The surface this binder covers is made largely of loops, flanked by helices, and mixes hydrophobic side chains with polar groups and exposed backbone. It belongs to an SDR family NAD(P)-dependent oxidoreductase from Actinomycetes.

Target sequence: MRTALVTGAERGLGLETARALLRLGFTVELGVFDVVEGERARRELAEFEYVGTVPLDVRDDRSIEKAFDEIGERHGVLDVLVNNAGVTGMASAAEVTRAQLEEIFHVNAFGPVLVTKAALPLLRRSASARIVNVSSGGGSLARASAFAGSGLPALPILAYATSKSALNMITVQTDLMLRGDPQLRHIKVNAVSPGTSATHVSGFQGQSPAEGARIIVQLATIEDDGPSGGFFELDGPVPW

The starting design is a 68-residue minibinder with three helices and a tail: MLIFYEIVEILEEFAELLGDDEEFEEMIEKLAELIENGADEEEIKRFFKDIMEHINKNKKKKKIKRFN

A model of the two together, with the target as the first chain:
Amino acid sequence: MRTALVTGAERGLGLETARALLRLGFTVELGVFDVVEGERARRELAEFEYVGTVPLDVRDDRSIEKAFDEIGERHGVLDVLVNNAGVTGMASAAEVTRAQLEEIFHVNAFGPVLVTKAALPLLRRSASARIVNVSSGGGSLARASAFAGSGLPALPILAYATSKSALNMITVQTDLMLRGDPQLRHIKVNAVSPGTSATHVSGFQGQSPAEGARIIVQLATIEDDGPSGGFFELDGPVPW
Amino acid sequence: MLIFYEIVEILEEFAELLGDDEEFEEMIEKLAELIENGADEEEIKRFFKDIMEHINKNKKKKKIKRFN
């Protein structure tokens, strides 16, 4: 039986990722900032035997420490870490404030680093550990640069987009560290964009959180010969 | 064309993280429909501008629970 932690699992993409992992027979801990919403989310999943919650504010070192103490006591091992907790905010490059940058980076970039660091002792114990960093196509430098030729007004997403670019490099650097350590090199780490594939072009029905969770679950359950250190959407690799 | 779908993906991510803005969700759906049905670029650009105006009006509407 494999154990997973999903951060930001109170609702939406995180909740649907947790549901999909439970359907595959995982034990799942919902890492939640809001414990009241976390209990509601757990009750939505009550048909599954092995779902729990753990308070987890990814901005708070003490919260992270306590969460992993609890996970260690309950399970002794962690097979899947999904760094899904995220925030957004709108401001152009001319308007963005230090406070917006700090808030967004603390959650979207620093959080995954510090959560992953705290998880390493438990991930090490797994025979097939997987880390999935929920990034965005908006963090792709190649895709962002291509917008210059589009004739569209720029989306005011500097803090969000740069935080996801940072998470992409965090994914690469985490992978390099893992590969260099004989005790950790079995651990795979990848970034994902939960955005939709080209199938939106031919039959768009709107994207649901359940559909966005598919790439996350795919990378969370990849075979031992699967990729590490990459950036993916359902259609395949995303350019950095 | 591919750029327009990448924009829709980003907007969908924002709608997911912000939550409960039904008008925004409907505007994204309309944008995707325009692109899928082959609307000309000027029509797509005009509608995108409407979405941007909506975003600017509501950019301070964050729910604490949307930080997940």
């Amino acid at each position: 039986m494999r154990t997973a932690l999903v951060t930001g699992a109170e609702r939406g993409l995180g909740l649907e990722t947790a549901r999909a992992l439970l359907r595959l027979g995982f034990t799942v801990e919902l890492g939640v900032f809001d414990v009241v919403e976390g209990e509601r989310a757990r009750r939505e999943l009550a048909e599954f035997e092995y779902v729990g919650t753990v308070p987890l504010d990814v901005r708070d070192d003490r919260s992270i420490e306590k969460a992993f103490d609890e996970i260690g006591e309950r399970h002794g091992v962690l097979d899947v870490l999904v760094n899904n907790a995220g925030v957004t905010g709108m401001a152009s490059a001319a308007e963005v404030t230090r406070a917006q940058l700090e808030e967004i980076f603390h959650v979207n970039a620093f959080g995954p680093v510090l959560v992953t660091k705290a998880a390493l002792p438990l991930l090490r114990r797994s025979a097939s550990a997987r880390i999935v960093n929920v990034s965005s196509g908006g963090g792709s430098l190649a895709r962002a640069s291509a917008f210059a030729g589009s004739g569209l007004p720029a989306l005011p997403i500097l803090a969000y987009a740069t935080s996801k670019s940072a998470l992409n490099m965090i994914t690469v650097q985490t992978d390099l560290m893992l590969r260099g350590d004989p005790q950790l090199r079995h651990i795979k780490v990848n970034a994902v964009s939960p955005g939709t594939s080209a199938t939106h072009v031919s039959g768009f029905q709107g994207q649901s959180p359940a559909e966005g969770a598919r790439i996350i679950v795919q990378l969370a359950t990849i075979e031992d010969d699967g990729p590490s250190g990459g950036f993916f959407e359902l259609d395949g690799p995303v350019p950095w | 064309m591919l750029i327009f779908y990448e924009i829709v993906e980003i907007l969908e991510e924002f709608a997911e993280l912000l939550g409960d803005d039904e008008e925004f969700e409907e505007m994204i759906e309309k944008l995707a429909e325009l692109i899928e049905n082959g609307a000309d670029e000027e029509e797509i650009k005009r509608f995108f501008k409407d979405i941007m105006e909506h975003i600017n009006k509501n950019k301070k509407k964050k729910k604490i629970k949307r930080f997940n």

All contacts and outcomes here are computed from the interfaces of predicted structures, and none is measured. Each design mutates the current lead, initially the starting sequence. Residues belong to the binder unless marked as the target's.

What do E9Y, E13V, K45F and N68Y do together?

Result: They are predicted to be deleterious and are dropped. In the current lead, E9 forms a salt bridge with target R143, E13 hydrogen-bonds to target S136 and Y160, K45 rests against target L152, and N68 grazes target R11. The mutant cannot be placed reliably, so lost polar pairing is only a possible cause.

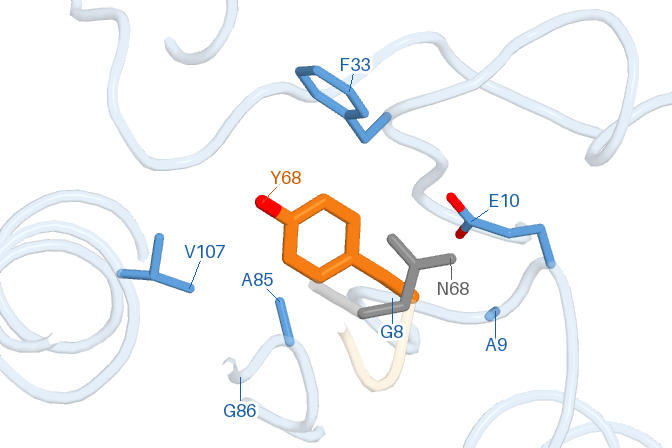
N68Y near target F33, A85, G86 and V107, with the old side chain gray, the new one orange and target residues blue. Throughout, dashed lines are the polar contacts of just the one model drawn; only those that persist from model to model count as bonds in the text.

How does a design with L11Q, F48Q and F67R fare?

Result: It is predicted to be strongly deleterious and is discarded. Beforehand, F48 in helix 3 covers target L152, P153 and L155, L11 brushes target L155, and F67 meets target G86 and V87. Removing three hydrophobic side chains may weaken the interface or the fold, but the new placement is too uncertain to tell.

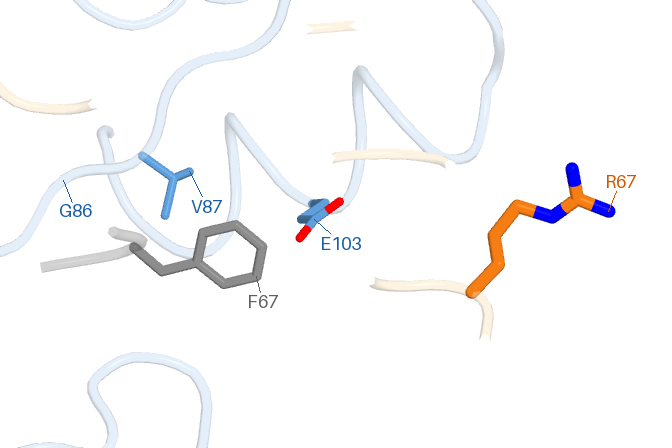
F67R laid onto the earlier design's pose, near target G86, V87 and E103.

What follows from reversing a tail charge with K63E?

Result: The mutation is predicted to be neutral and is not kept. Neither side chain holds a consistent contact with the target.

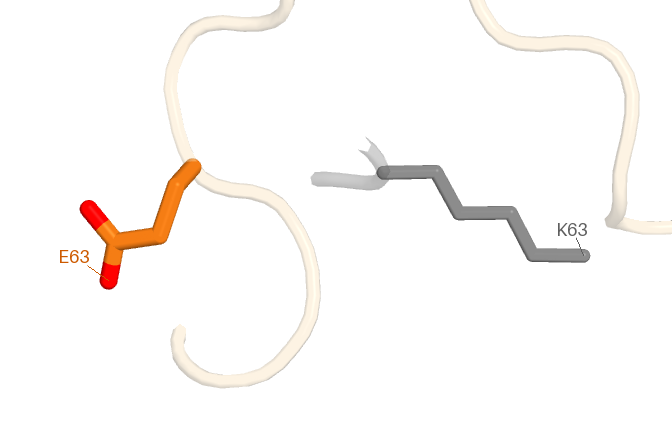
K63E, with the old binder laid onto the new pose and no target residue close enough to draw.

What does K65L do in the tail?

Result: The prediction is neutral, so the current lead stands. Lysine has no stable target partner, and leucine only skims target V87. Elsewhere, E36 loses its packing against target V201.

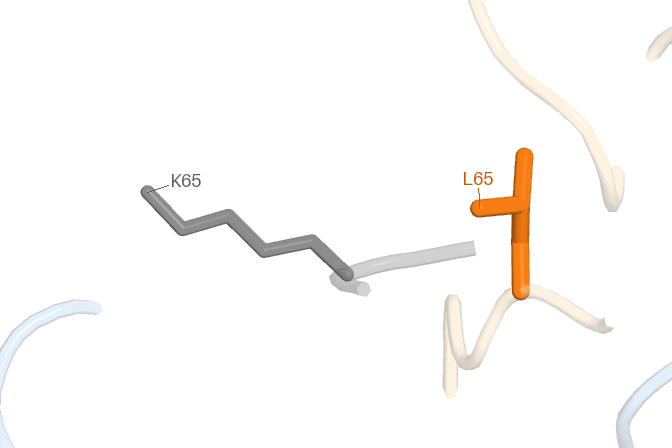
K65L, with the old binder overlaid on the new pose and no target residue in drawing range.

What about K49L in helix 3?

Result: This mutation is predicted to be beneficial, and the design becomes the current lead. Where lysine makes no lasting target contact, leucine settles against target P153. The proline's nonpolar ring probably suits a hydrophobic neighbor.

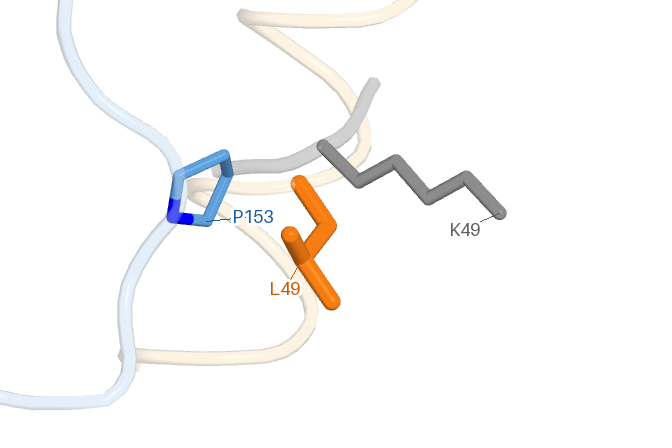
K49L beside target P153.

How do E6Y, E9N, E12Q and F67Y affect the design?

Result: The set is predicted to be beneficial and is carried forward. In helix 1, Y6 trades a salt bridge with target R143 for packing across target G138, R143 and F147. N9 also gives up a bridge to that arginine, but bonds to the backbone of target T196 and removes a negative charge near target E233. Q12 lies more fully against target F204. In the tail, Y67 replaces glancing contacts with packing against target F33, R59, A85 and V107, plus a hydrogen bond to target R59. Any of these could contribute.

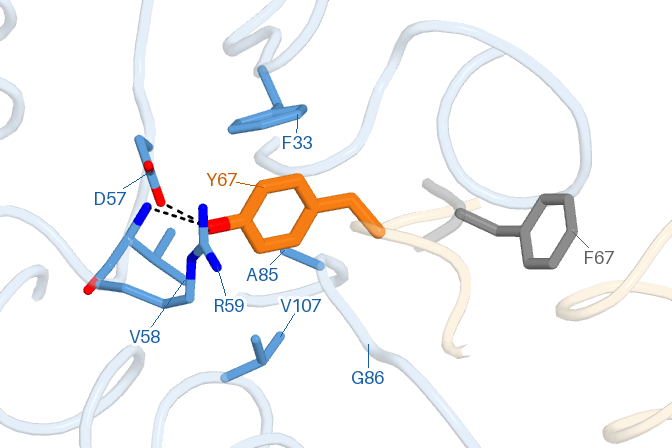
F67Y among target F33, R59, A85 and V107.

What happens with I7V, E13S, E36D and K65R?

Result: The predicted effect is deleterious, and none is kept. Serine appears too short to retain E13's hydrogen bonds to target S136 and Y160. V7 still meets target F147, D36 moves its backbone bonding from target G203 to target V201 and S202, and R65 finds no regular partner.

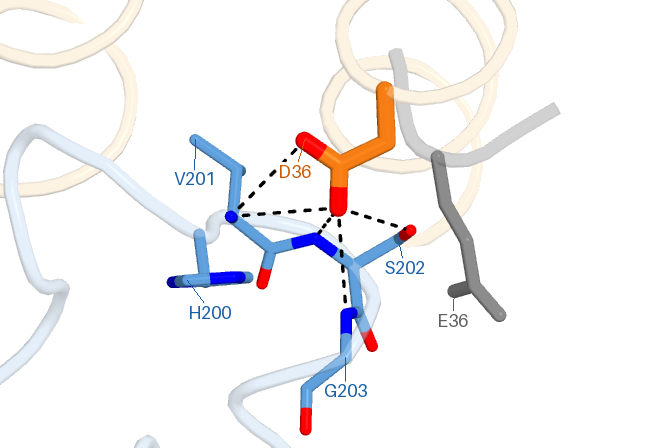
E36D beside target H200, V201, S202 and G203.

What comes of L17Y, E36Q and K45M?

Result: This combination is predicted to be deleterious and is set aside. Position 17 keeps target T88 but loses target Y160, Q36 gives up the hydrogen bond to target G203, and M45 preserves contact with target L152. Neighboring E16 and L18 also lose contacts, perhaps because the bulkier tyrosine disturbs this end of helix 1.

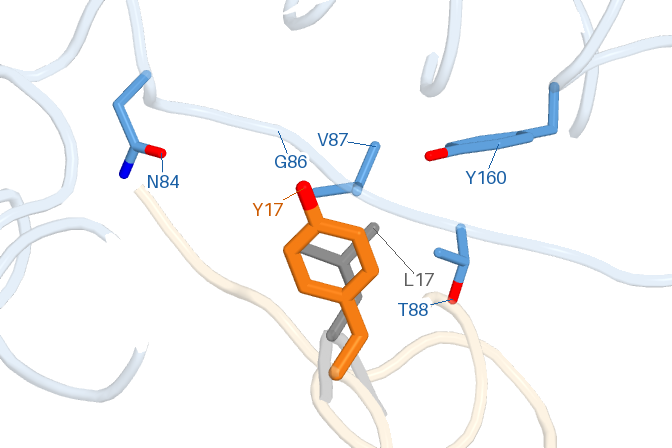
L17Y near target N84, G86, T88 and Y160.

How does the design respond to L11I, F14Q, E16K and E29D?

Result: Together they are predicted to be neutral, leaving the current lead unchanged. Q14 retains most of phenylalanine's packing and adds a hydrogen bond to target T88, while I11 engages target L155 more fully. K16 switches backbone partners from target L13 to target Q207, and position 29 stays unengaged. Gains and losses may cancel.

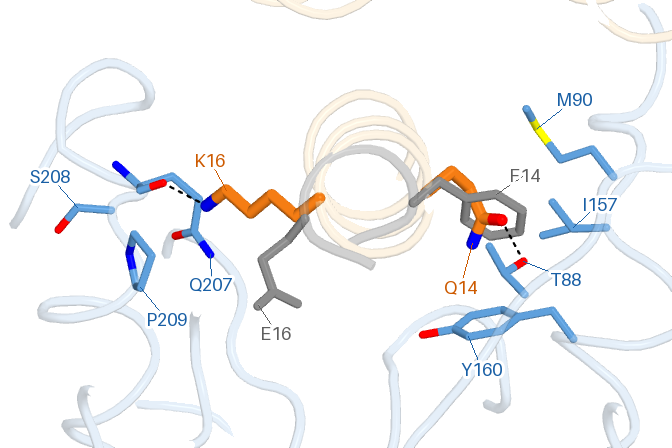
F14Q and E16K with target T88, M90, Y160 and Q207.

What does shortening a tail side chain with I64V do?

Result: It is predicted to be neutral and is not adopted. Isoleucine lies against target Q100 and E103, whereas valine scarcely reaches the latter, and Y67 loses target V107. These contacts seem to matter little here.

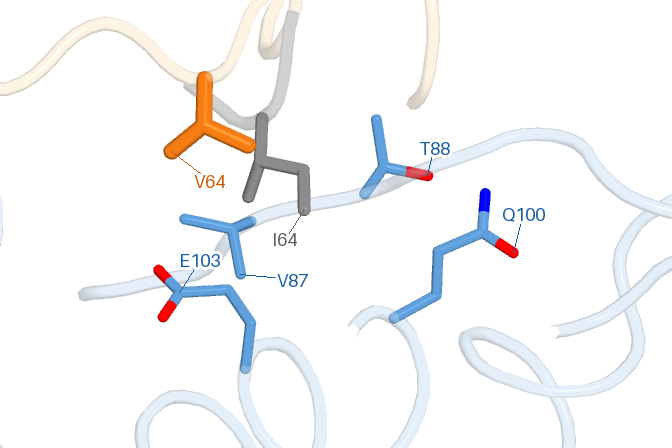
I64V near target V87, T88, Q100 and E103.

What is the effect of L2Y, E13R and R66E?

Result: The prediction is beneficial, making this design the current lead. R13 exchanges bonds to target S136 and Y160 for one to target N84 and packing against target L13. Y2 keeps the contact with target A198. E66 loses arginine's contact with target F33 but removes a positive charge near target R59, which may relieve repulsion.

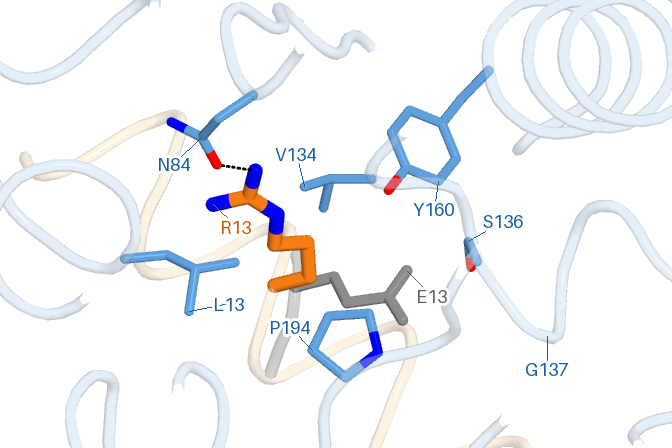
E13R among target L13, N84, S136 and Y160.

How do R13K, F14Y, A32Q and K45L play out?

Result: They are predicted to be deleterious and are left behind. The binder sits differently: position 14 moves from target T88, M90, I157 and Y160 to target L152 and P153, while position 45 makes roughly the opposite move. K13 loses arginine's contacts, and Q32 loses a faint one with target Q207. No single mutation can be blamed for the rearrangement.

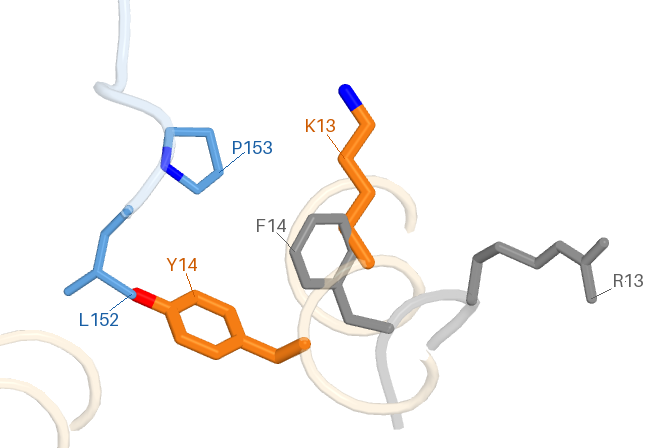
F14Y and R13K with target L152 and P153, the old binder laid onto the new pose.

What do F4L, Y6F, E16K and E36Q bring?

Result: A strongly deleterious effect is predicted, so the current lead stays. L4 lets go of target L152, K16 loses target G12 and L13, and Q36 only brushes the loop around target G203. F6 keeps tyrosine's contacts and adds target A144, suggesting that the cost lies with the other mutations.

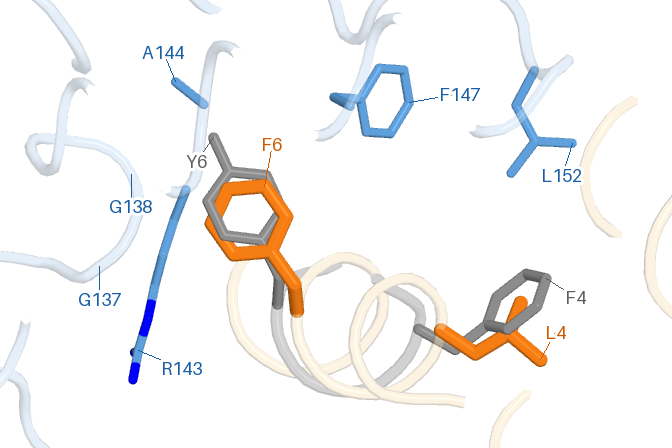
Y6F and F4L near target G138, R143, F147 and L152.

What changes with R13E, L17K, F48Y and K62F?

Result: The group is predicted to be beneficial and enters the current lead. The binder shifts, and E13 leaves target L13 and N84 to regain its bonds to target S136 and Y160. K17 keeps target T88 while adding hydrogen bonds to target R11 and G86. Y48 loses target L155 but bonds to the backbone of target P153. Position 62, previously unengaged, now lies against target M90 and pairs with its backbone. These added bonds plausibly share the credit.

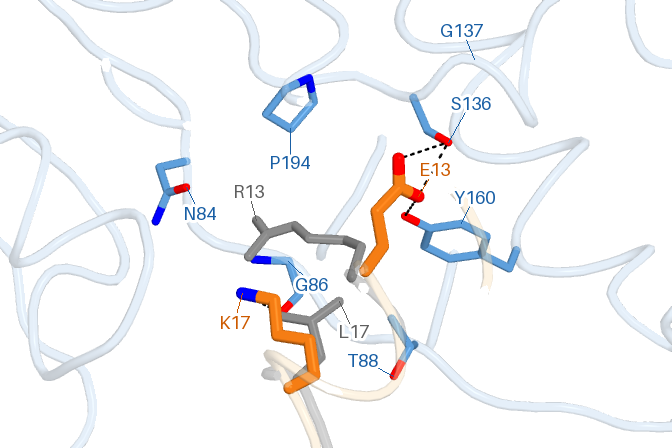
R13E and L17K among target N84, G86, T88, S136 and Y160.

Where do Y2H, L11M, A32G and Y67Q take the design?

Result: The outcome is predicted to be neutral, and they are not retained. Position 2 remains marginal, while M11 and G32 loosen contacts with target L155 and F204, respectively. Q67 swaps packing against target E103 for a hydrogen bond to target R59, possibly compensating.

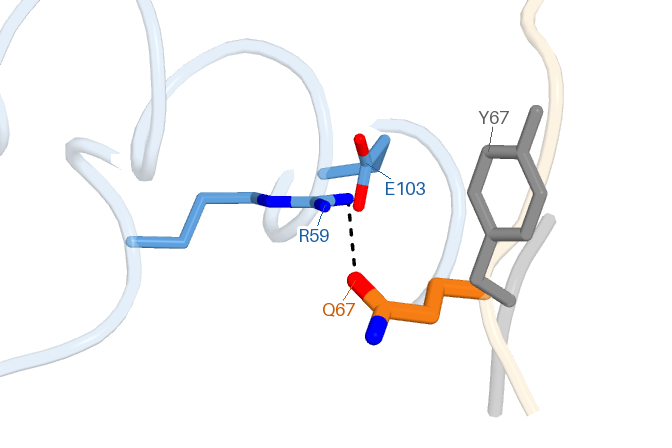
Y67Q with target R59 and E103.

How do Y5Q, Q12T, E25F and M52S compare with the current lead?

Result: They are predicted to be deleterious and are rejected. T12 loses the hydrogen bond to target Q207, and S52 no longer reaches target P153. Q5 gives up target V201 while bonding to the backbone of target T196 and A198, and F25 takes over target F204 from A32. The new contacts apparently fall short of replacing the old.

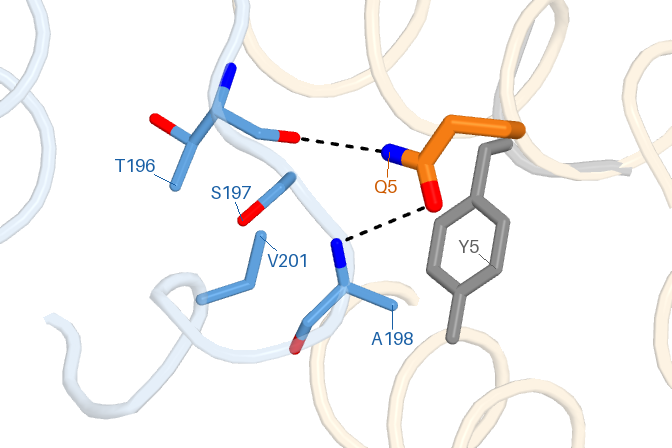
Y5Q beside target T196, S197, A198 and V201.

The best design overall carries L2Y, E6Y, E9N, E12Q, L17K, F48Y, K49L, K62F, R66E and F67Y. Together these are predicted to be strongly beneficial relative to the start, and the interface is modelled with confidence.

Final sequence: MYIFYYIVNILQEFAEKLGDDEEFEEMIEKLAELIENGADEEEIKRFYLDIMEHINKNKKKFKIKEYN

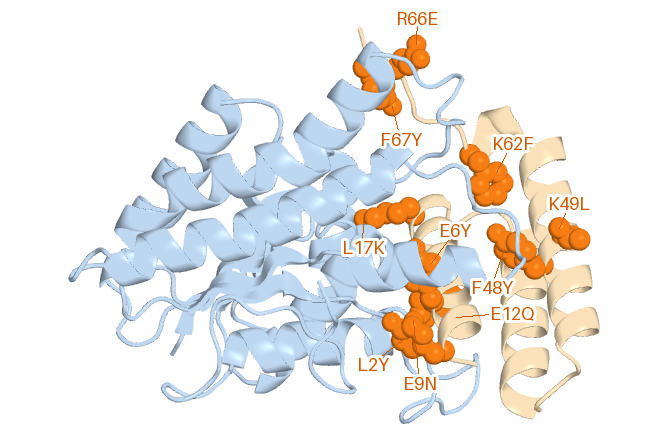
The whole final complex, with the target pale blue, the binder pale orange and side chains that differ from the start as orange spheres.

The predictions favor an interface carried by helix 1. It presents aromatic side chains at positions 4, 5 and 6 to target L152, V201 and F147, respectively, and uncharged amides at 9 and 12 to target T196 and Q207. Position 13 suits a side chain that reaches a hydrogen-bond partner, as glutamate and arginine do. F14 covers target T88, M90 and Y160, although glutamine appears tolerated, while E16 and K17 bond to target backbone. Beyond this helix, the predictions favor an aromatic residue at 48 and hydrophobic ones at 49 and 52 around target P153, with phenylalanine at 62 against target M90.

They argue against small side chains at 13, trading hydrophobic residues at 48 or 52 for smaller polar ones, replacing E36 or K45, and placing like charges near target E233 or R59. Only K49L shows its benefit in isolation, so the other preferences are inferences from mutations made together.